The target is Darcynin 2: MRYMMIVLLEFYPSWLALPREERRKYASSLQEIIQKYSQHVKVRFFDADALPGKGFTDFVVCETEDLRQYHYMWEEIRDSSTYTKGYMKIKDVVMGMENAFQSFESEVLKMDE

The starting antibody Fv, numbered sequentially along each chain: VH: QVQLVQSGAEVKKPGSSVKVSCKASGYNFILSAISWVRQAPGQGLEYLGIIYPFFDVENYNEKFKGRVTITADKSTSTAYMELSSLRSEDTAVYYCARSWNNDPGDDNNDWVWGQGTMVTVSS VL: DVVMTQSPLSLPVTLGQPASISCRSSQSLLDKAGLNLLYWFQQRPGQSPRRLIYEVSNRDSGVPDRFSGSGSGTDFTLKISRVEAEDVGVYYCMQGLKTPRTFGQGTKLEIK

The two are predicted to dock like this:
Amino acid sequence: MRYMMIVLLEFYPSWLALPREERRKYASSLQEIIQKYSQHVKVRFFDADALPGKGFTDFVVCETEDLRQYHYMWEEIRDSSTYTKGYMKIKDVVMGMENAFQSFESEVLKMDE
Amino acid sequence: QVQLVQSGAEVKKPGSSVKVSCKASGYNFILSAISWVRQAPGQGLEYLGIIYPFFDVENYNEKFKGRVTITADKSTSTAYMELSSLRSEDTAVYYCARSWNNDPGDDNNDWVWGQGTMVTVSS
Amino acid sequence: DVVMTQSPLSLPVTLGQPASISCRSSQSLLDKAGLNLLYWFQQRPGQSPRRLIYEVSNRDSGVPDRFSGSGSGTDFTLKISRVEAEDVGVYYCMQGLKTPRTFGQGTKLEIK
């Protein structure tokens, strides 16, 4: 079963106030965390600043068949200095199961029999 | 279908620089890391550094910091490694590899290597 | 830097017999999430390297099941249950926990 999460993020003004070289160092450390889990969790980042008033600045699409690995990745991200220094916060998460309706029809309703 | 094609062999003098290209195809270039690894003749593998094209950020092996520069051109899906102040001990085959894949919906997690670029440093 | 030490460095094996390669790291490769970030690569003569095993024991696509990996913390092993002629080459372990990523010295597997 494949899951998709849309993780809404806010990068605060204190993040934007950092010199670009410091932001690059934080971004590099976050990428190192993401790549550790890339065998299990696929991650794509989107800038959403063009839509002001939404209560978030960015979102991340995460796709996995292993929700424990997804959780562990975010545990590491929340432990990172980018998060603990208050530059970024998780605002909300939307989760879905891929093709769950088709799986229900074949596995529960036995429509392929 | 994932392919990395590197530039051709080079012969350089000590003190000069070399820039090796690595053109990628068959995947979303910005959603995977490119690693650079070298191998001196008859020796083992040595990690040089990595670039993450999405954020345009890189990490280097500190042994090479100050001499190595890794870059990426998103418009041509090409990564570059430049090594300056060449010494004879820099004689090696230089490899690029599509390493960690972060593309949602792409389950191919295999490392895919370029063919290697021989760089010979001799007087 | 994390030092990766392989043994043996040269491994002559009779066709059809098992082979075992040891890899030891100078510090634990266990991350906060319980993953051991240890990888195995194969380099056949005249070819680019190929990853065989990720995270200790998981085979990459197209890697035969005669290859298996085990271990945790600082001690890891790659095993080939029955060596075939195509297995000739040099095998490297690599750690992915600390920057820079580092390889072992390599183990050259040869047929007797």
């Amino acid at each position: 079963m494949r899951y998709m999460m849309i993780v809404l993020l806010e990068f605060y003004p204190s993040w934007l106030a950092l010199p670009r070289e410091e932001r690059r160092k934080y971004a590099s450390s976050l990428q190192e965390i993401i790549q550790k889990y890339s065998q299990h969790v696929k991650v794509r980042f989107f800038d959403a600043d063009a839509l002001p008033g939404k209560g978030f600045t960015d979102f991340v699409v995460c796709e996995t068949e292993d929700l424990r690995q997804y959780h562990y990745m975010w545990e590491e991200i929340r432990d990172s200095s980018t998060y603990t220094k208050g530059y970024m916060k998780i605002k909300d998460v939307v989760m879905g199961m891929e093709n769950a309706f088709q799986s229900f029809e074949s596995e529960v309703l036995k429509m392929d029999e | 279908q994932v392919q990395l094609v590197q530039s051709g062999a080079e012969v350089k003098k000590p003190g000069s620089s070399v820039k090796v290209s690595c053109k990628a195809s068959g995947y979303n270039f910005i959603l995977s890391a490119i690693s650079w690894v070298r191998q001196a003749p008859g020796q083992g593998l040595e990690y040089l550094g990595i670039i993450y094209p999405f954020f345009d950020v890189e990490n280097y092996n500190e042994k090479f910091k100050g001499r190595v520069t890794i870059t990426a051109d998103k418009s041509t899906s090409t990564a570059y490694m430049e090594l300056s102040s060449l010494r004879s001990e820099d004689t090696a085959v230089y490899y690029c590899a599509r390493s960690w894949n972060n593309d949602p919906g792409d389950d191919n997690n295999d490392w895919v290597w370029g063919q290697g670029t021989m760089v010979t440093v001799s007087s | 830097d994390v030092v990766m030490t392989q043994s043996p460095l040269s491994l002559p094996v009779t066709l059809g017999q098992p082979a075992s390669i040891s890899c030891r790291s100078s510090q634990s490769l266990l991350d906060k999430a319980g993953l051991n970030l240890l990888y195995w690569f194969q380099q056949r003569p005249g070819q680019s390297p190929r990853r065989l095993i990720y995270e200790v024991s998981n085979r990459d696509s197209g890697v035969p099941d005669r290859f298996s990996g085990s271990g945790s913390g600082t001690d890891f092993t790659l095993k080939i249950s029955r060596v075939e002629a195509e297995d000739v080459g040099v095998y490297y372990c690599m750690q992915g926990l600390k920057t820079p990523r580092t390889f072992g010295q390599g183990t050259k597997l040869e047929i007797k």

All structures here are computed models of the complex, and the binding outcomes are predictions drawn from them, not measurements.

## Round 1: heavy-chain V57W

The heavy-chain V57W variant is predicted to associate with the target far less readily than the starting design, which stays the running best. V57 sits in CDR-H2 and rests against a helical patch of the target formed by R24, A27 and S28. Tryptophan may simply be too large for that space, but the variant cannot be placed reliably, so there are no new contacts to check this against.

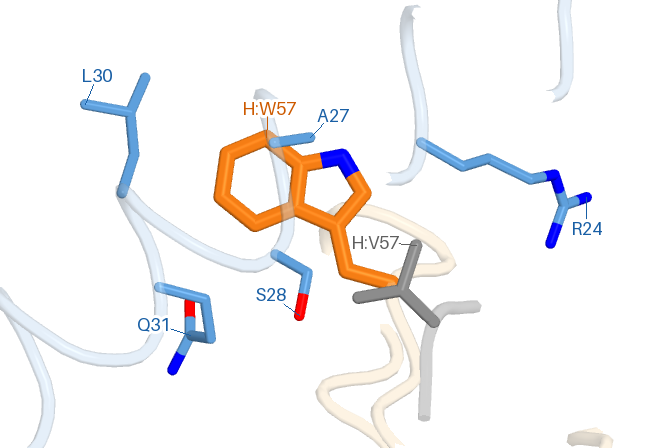
Heavy-chain V57W beside target R24, A27, S28, L30 and Q31, with the old side chain gray, the new one orange and target residues blue. In every panel, a dashed line is a polar contact in that particular model; only those that persist from model to model count as bonds in the text.

## Round 2: heavy-chain V57D

The heavy-chain V57D variant is expected to bind far less tightly than the running best, so valine stays. Again the model gives no trustworthy arrangement. Aspartate is close to valine in size, so bulk is an unlikely cause. More plausibly, burying a carboxylate against target A27 and S28 costs more than the nearby positive charge of R24 can repay.

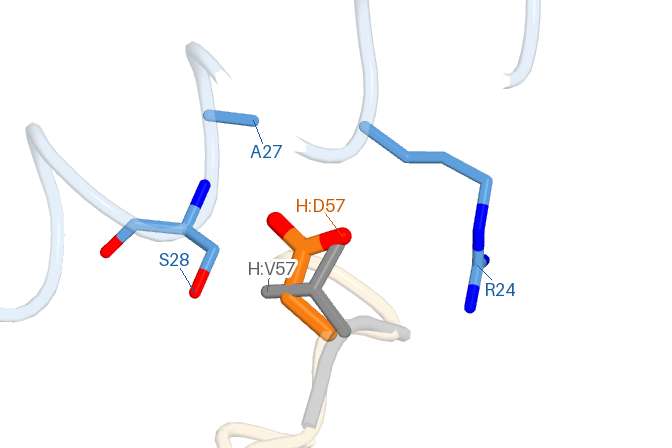
Heavy-chain V57D, laid onto the earlier design's pose, beside target R24, A27 and S28.

## Round 3: heavy-chain F55W

According to the structural model, heavy-chain F55W increases binding, and it is carried forward. The CDR-H2 phenylalanine touches target A27 and Q31 on a helix and F45 on a strand. Tryptophan keeps those partners and also reaches target L30, suggesting that the larger ring buries more nonpolar surface. Elsewhere, light-chain D31 gains a salt bridge with target K36, which may contribute.

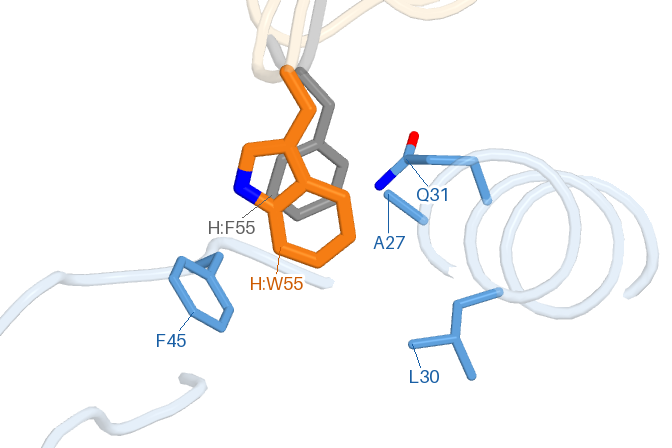
Heavy-chain F55W among target A27, L30, Q31 and F45.

## Round 4: heavy-chain S99P / light-chain D31Y

With heavy-chain S99P / light-chain D31Y, predicted engagement with the target intensifies, and both mutations join the running best. In CDR-L1, D31 pairs with target K36 but also sits near the negative charge of target E76. Tyrosine gives up the salt bridge, removes that repulsion, lies against target K36, Y37 and E76, and hydrogen bonds to E76.

Heavy-chain position 99 makes no consistent target contact as either residue, though proline could stiffen CDR-H3. Elsewhere, heavy-chain D103 gains a salt bridge with target R44, while heavy-chain W55 loses target L30. The mutations arrive together, so neither can take the credit alone.

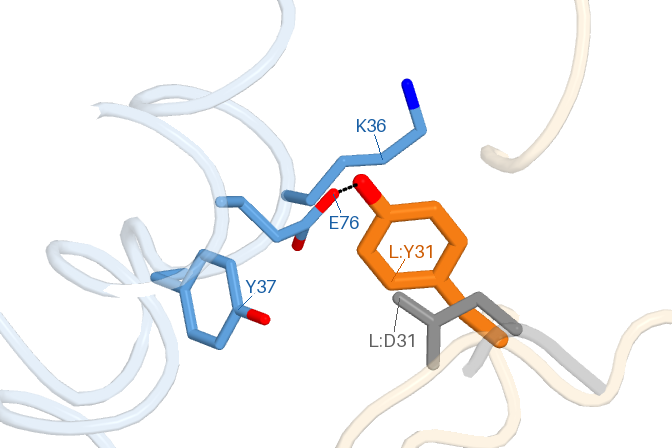
Light-chain D31Y beside target K36, Y37 and E76.

## Round 5: heavy-chain G105N / light-chain L97E

Where heavy-chain G105N / light-chain L97E is made, computed affinity slips, and neither mutation is kept. The backbone of G105 in CDR-H3 hydrogen bonds to target E63, whereas asparagine finds no steady partner. In CDR-L3, E97 trades leucine's backbone hydrogen bond to target K36 for a salt bridge, but brings negative charge close to target E76. Heavy-chain L31 and D103 also lose contact with target R44. Either mutation, or both, could be responsible.

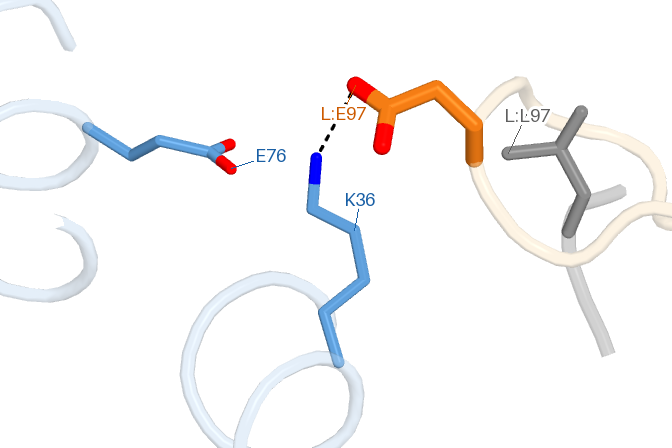
Light-chain L97E beside target K36 and E76.

## Round 6: heavy-chain W55F

For the reversion heavy-chain W55F, the predicted outcome is essentially no change in affinity, and tryptophan stays. Both rings contact target A27 and F45, and phenylalanine also touches Q31. Tryptophan no longer reaches target L30 in this background, which may be why its advantage from round 3 does not show here.

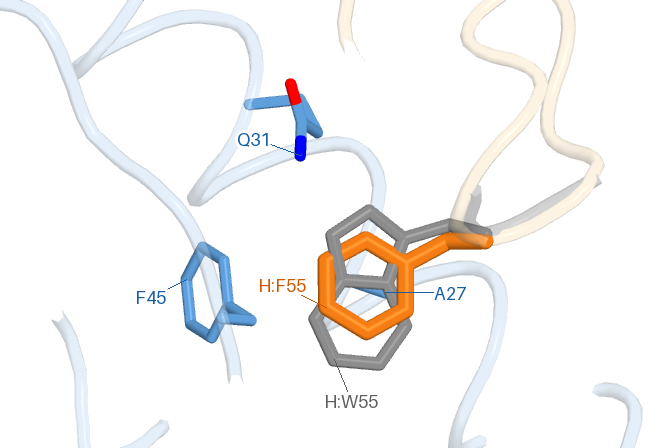
Heavy-chain W55F among target A27, Q31 and F45.

## Round 7: heavy-chain Y52K

The heavy-chain Y52K variant is modelled as associating less readily than the running best and is dropped. This CDR-H2 tyrosine leans on target Q31 and hydrogen bonds to Q35. Lysine keeps the Q31 contact and replaces the hydrogen bond with a salt bridge to target E32, while packing elsewhere against target R24 and V43 is lost. A charge pair on a flexible side chain seems a poor substitute for the rigid ring.

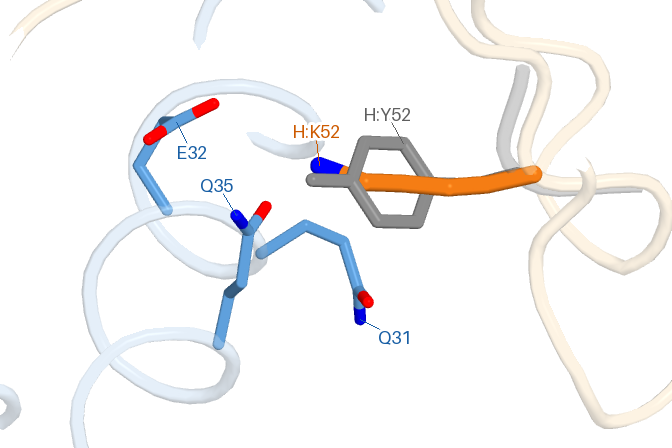
Heavy-chain Y52K beside target Q31, E32 and Q35.

## Round 8: heavy-chain W100S

The heavy-chain W100S variant is predicted to bind about as tightly as the running best, which keeps W100. The CDR-H3 tryptophan covers target Q35 and S38, and serine hydrogen bonds to the same pair. Both partners are polar, so hydrogen bonding may compensate for the lost surface, perhaps helped by new packing of heavy-chain Y52 against target E32 and Q35.

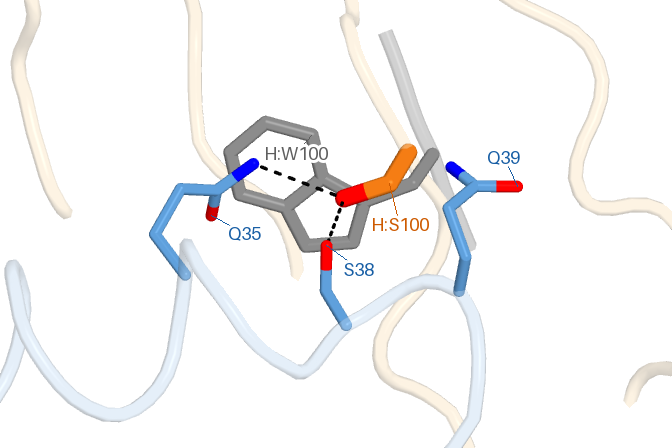
Heavy-chain W100S beside target Q35, S38 and Q39.

## Round 9: light-chain T99K

In the structural model, light-chain T99K leaves binding largely unaffected, and it is not adopted. The CDR-L3 threonine only grazes target E32, while lysine lies against it and forms a salt bridge. The cost of stripping water from both charges and restraining the lysine may cancel the attraction.

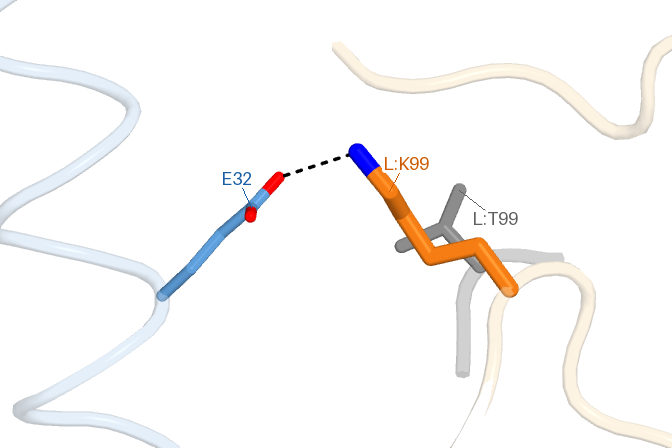
Light-chain T99K beside target E32.

## Round 10: light-chain Y31G/K32G

With light-chain Y31G/K32G, predicted engagement fades sharply, so both side chains stay. Y31 contacts target K36, Y37 and E76, and K32 forms a salt bridge with E76. After the change, G31 has no lasting contact and G32 merely brushes target Y37. Neighboring light-chain A33 and L35 also lose their hold on Y37, and A33 loses its backbone hydrogen bond to target Q69. Adjacent glycines probably loosen CDR-L1 as well as removing surface, though their individual effects cannot be separated.

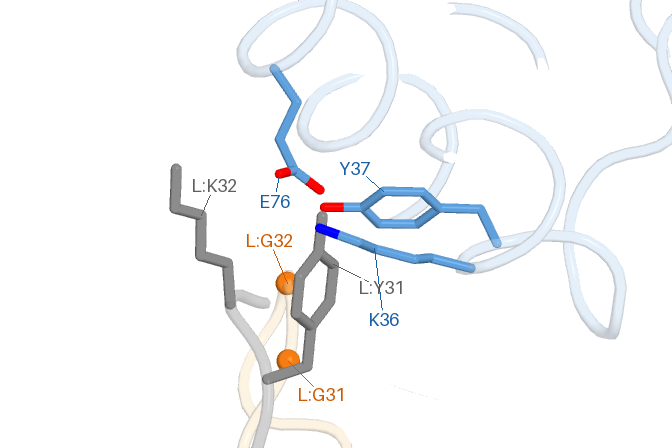
Light-chain Y31G/K32G beside target K36, Y37 and E76.

## Round 11: heavy-chain D107Q

Where heavy-chain D107Q is made, computed affinity is roughly preserved, and the running best is unchanged. This CDR-H3 aspartate forms a salt bridge with target R2 but sits near the similarly charged target E63. Neutral glutamine hydrogen bonds to both. Giving up an attraction and a repulsion together appears to be an even trade.

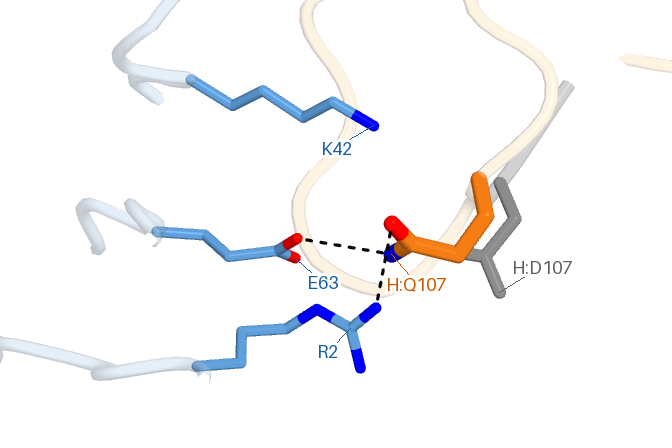
Heavy-chain D107Q beside target R2, K42 and E63.

## Round 12: light-chain R101H

For light-chain R101H, the prediction is no appreciable change in affinity, so arginine remains. In the running best, this CDR-L3 arginine places positive charge near target K36. Histidine relieves that and hydrogen bonds to target Q35. The swap looks favorable, and the contacts do not explain why it brings no gain.

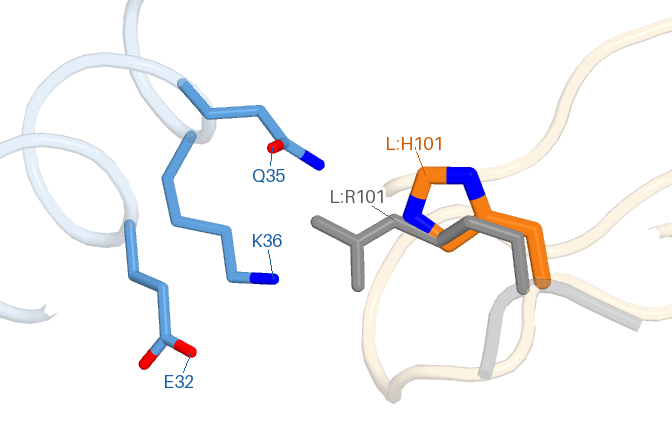
Light-chain R101H beside target E32, Q35 and K36.

## Round 13: heavy-chain G105R

The heavy-chain G105R variant is expected to associate less readily than the running best and is set aside. Arginine could in principle pair with target E63, but it makes no stable contact, and glycine's backbone hydrogen bond to E63 disappears. Heavy-chain N102, D103 and P104 also lose interactions with target V43, R44 and K42, respectively. The loop probably needs a backbone shape that glycine adopts most easily, which would also fit the asparagine in round 5.

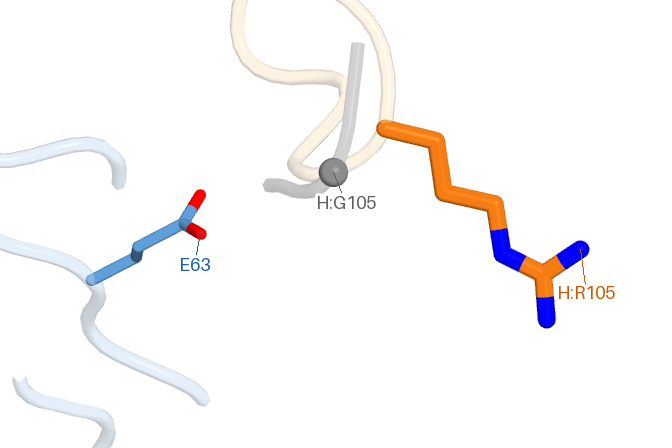
Heavy-chain G105R beside target E63.

## Round 14: heavy-chain L31N

The heavy-chain L31N variant is predicted to bind more tightly and becomes the running best. Leucine and asparagine at this CDR-H1 position both rest against target R44, and no new hydrogen bond appears, so the contacts alone do not account for the gain. A polar amide may simply suit the surroundings of a charged arginine better than a hydrocarbon does.

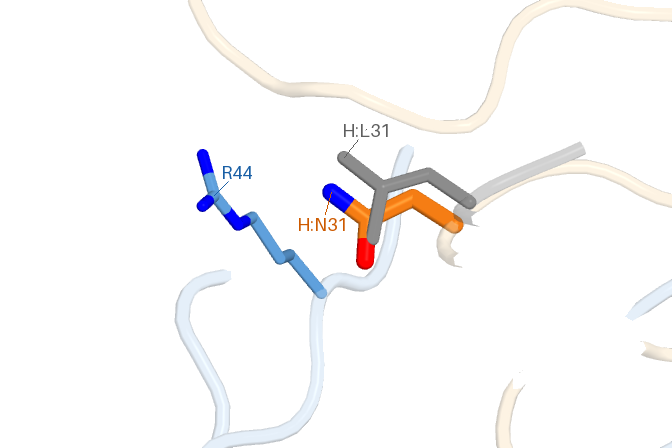
Heavy-chain L31N beside target R44.

## Round 15: heavy-chain V57Q

According to the model, heavy-chain V57Q decreases binding, and valine is retained. Both residues contact target R24 and S28, so no lost partner explains the drop. Taken with tryptophan and aspartate, the result suggests that this spot prefers a compact, nonpolar side chain to a larger or more polar one.

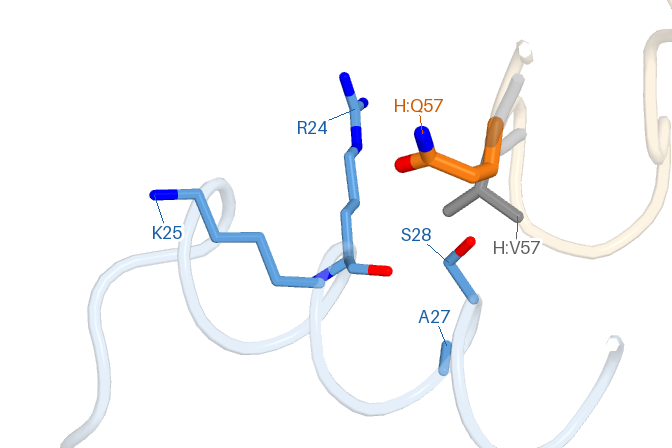
Heavy-chain V57Q beside target R24, K25, A27 and S28.

## The overall best and what the target wants

The best design is the round 14 variant, carrying heavy-chain L31N/F55W/S99P and light-chain D31Y. Its predicted binding is far better than that of the start, with moderate confidence in the modelled interface.

Its sequence: VH: QVQLVQSGAEVKKPGSSVKVSCKASGYNFINSAISWVRQAPGQGLEYLGIIYPFWDVENYNEKFKGRVTITADKSTSTAYMELSSLRSEDTAVYYCARPWNNDPGDDNNDWVWGQGTMVTVSS VL: DVVMTQSPLSLPVTLGQPASISCRSSQSLLYKAGLNLLYWFQQRPGQSPRRLIYEVSNRDSGVPDRFSGSGSGTDFTLKISRVEAEDVGVYYCMQGLKTPRTFGQGTKLEIK

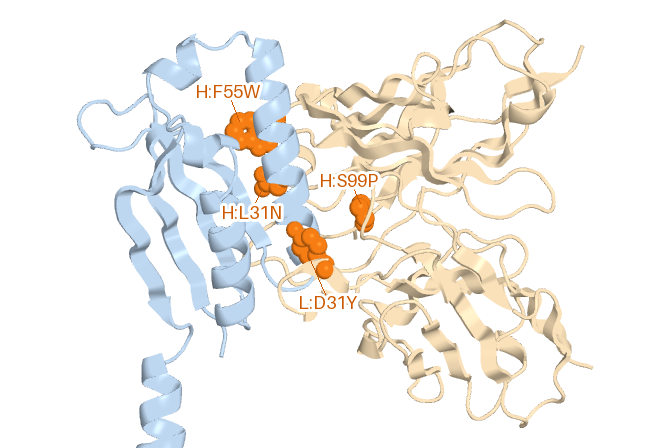
The final complex, with the target pale blue, the binder pale orange and side chains that differ from the start as orange spheres.

Against the target's helical face from R24 to Q35 and nearby F45, the predictions favor close packing by CDR-H2: tyrosine at heavy-chain 52, an aromatic ring at 55 and compact valine at 57. Along the target strands bearing K42, R44 and E63, they favor glycine at heavy-chain 105, which appears to support the contacts of heavy-chain 102 to 104, and asparagine over leucine at heavy-chain 31. Around target K36, Y37 and E76, they favor a CDR-L1 with light-chain Y31 and K32, although that evidence comes from paired mutations.

Heavy-chain 100 and 107 and light-chain 99 and 101 tolerate the polar alternatives tried. The predictions disfavor bulky or polar residues at heavy-chain 57, a side chain at heavy-chain 105, and glycines at both light-chain 31 and 32. They also give little reason to add a salt bridge for its own sake, since none of the variants placing a new charge against target E32 or K36 improves predicted binding.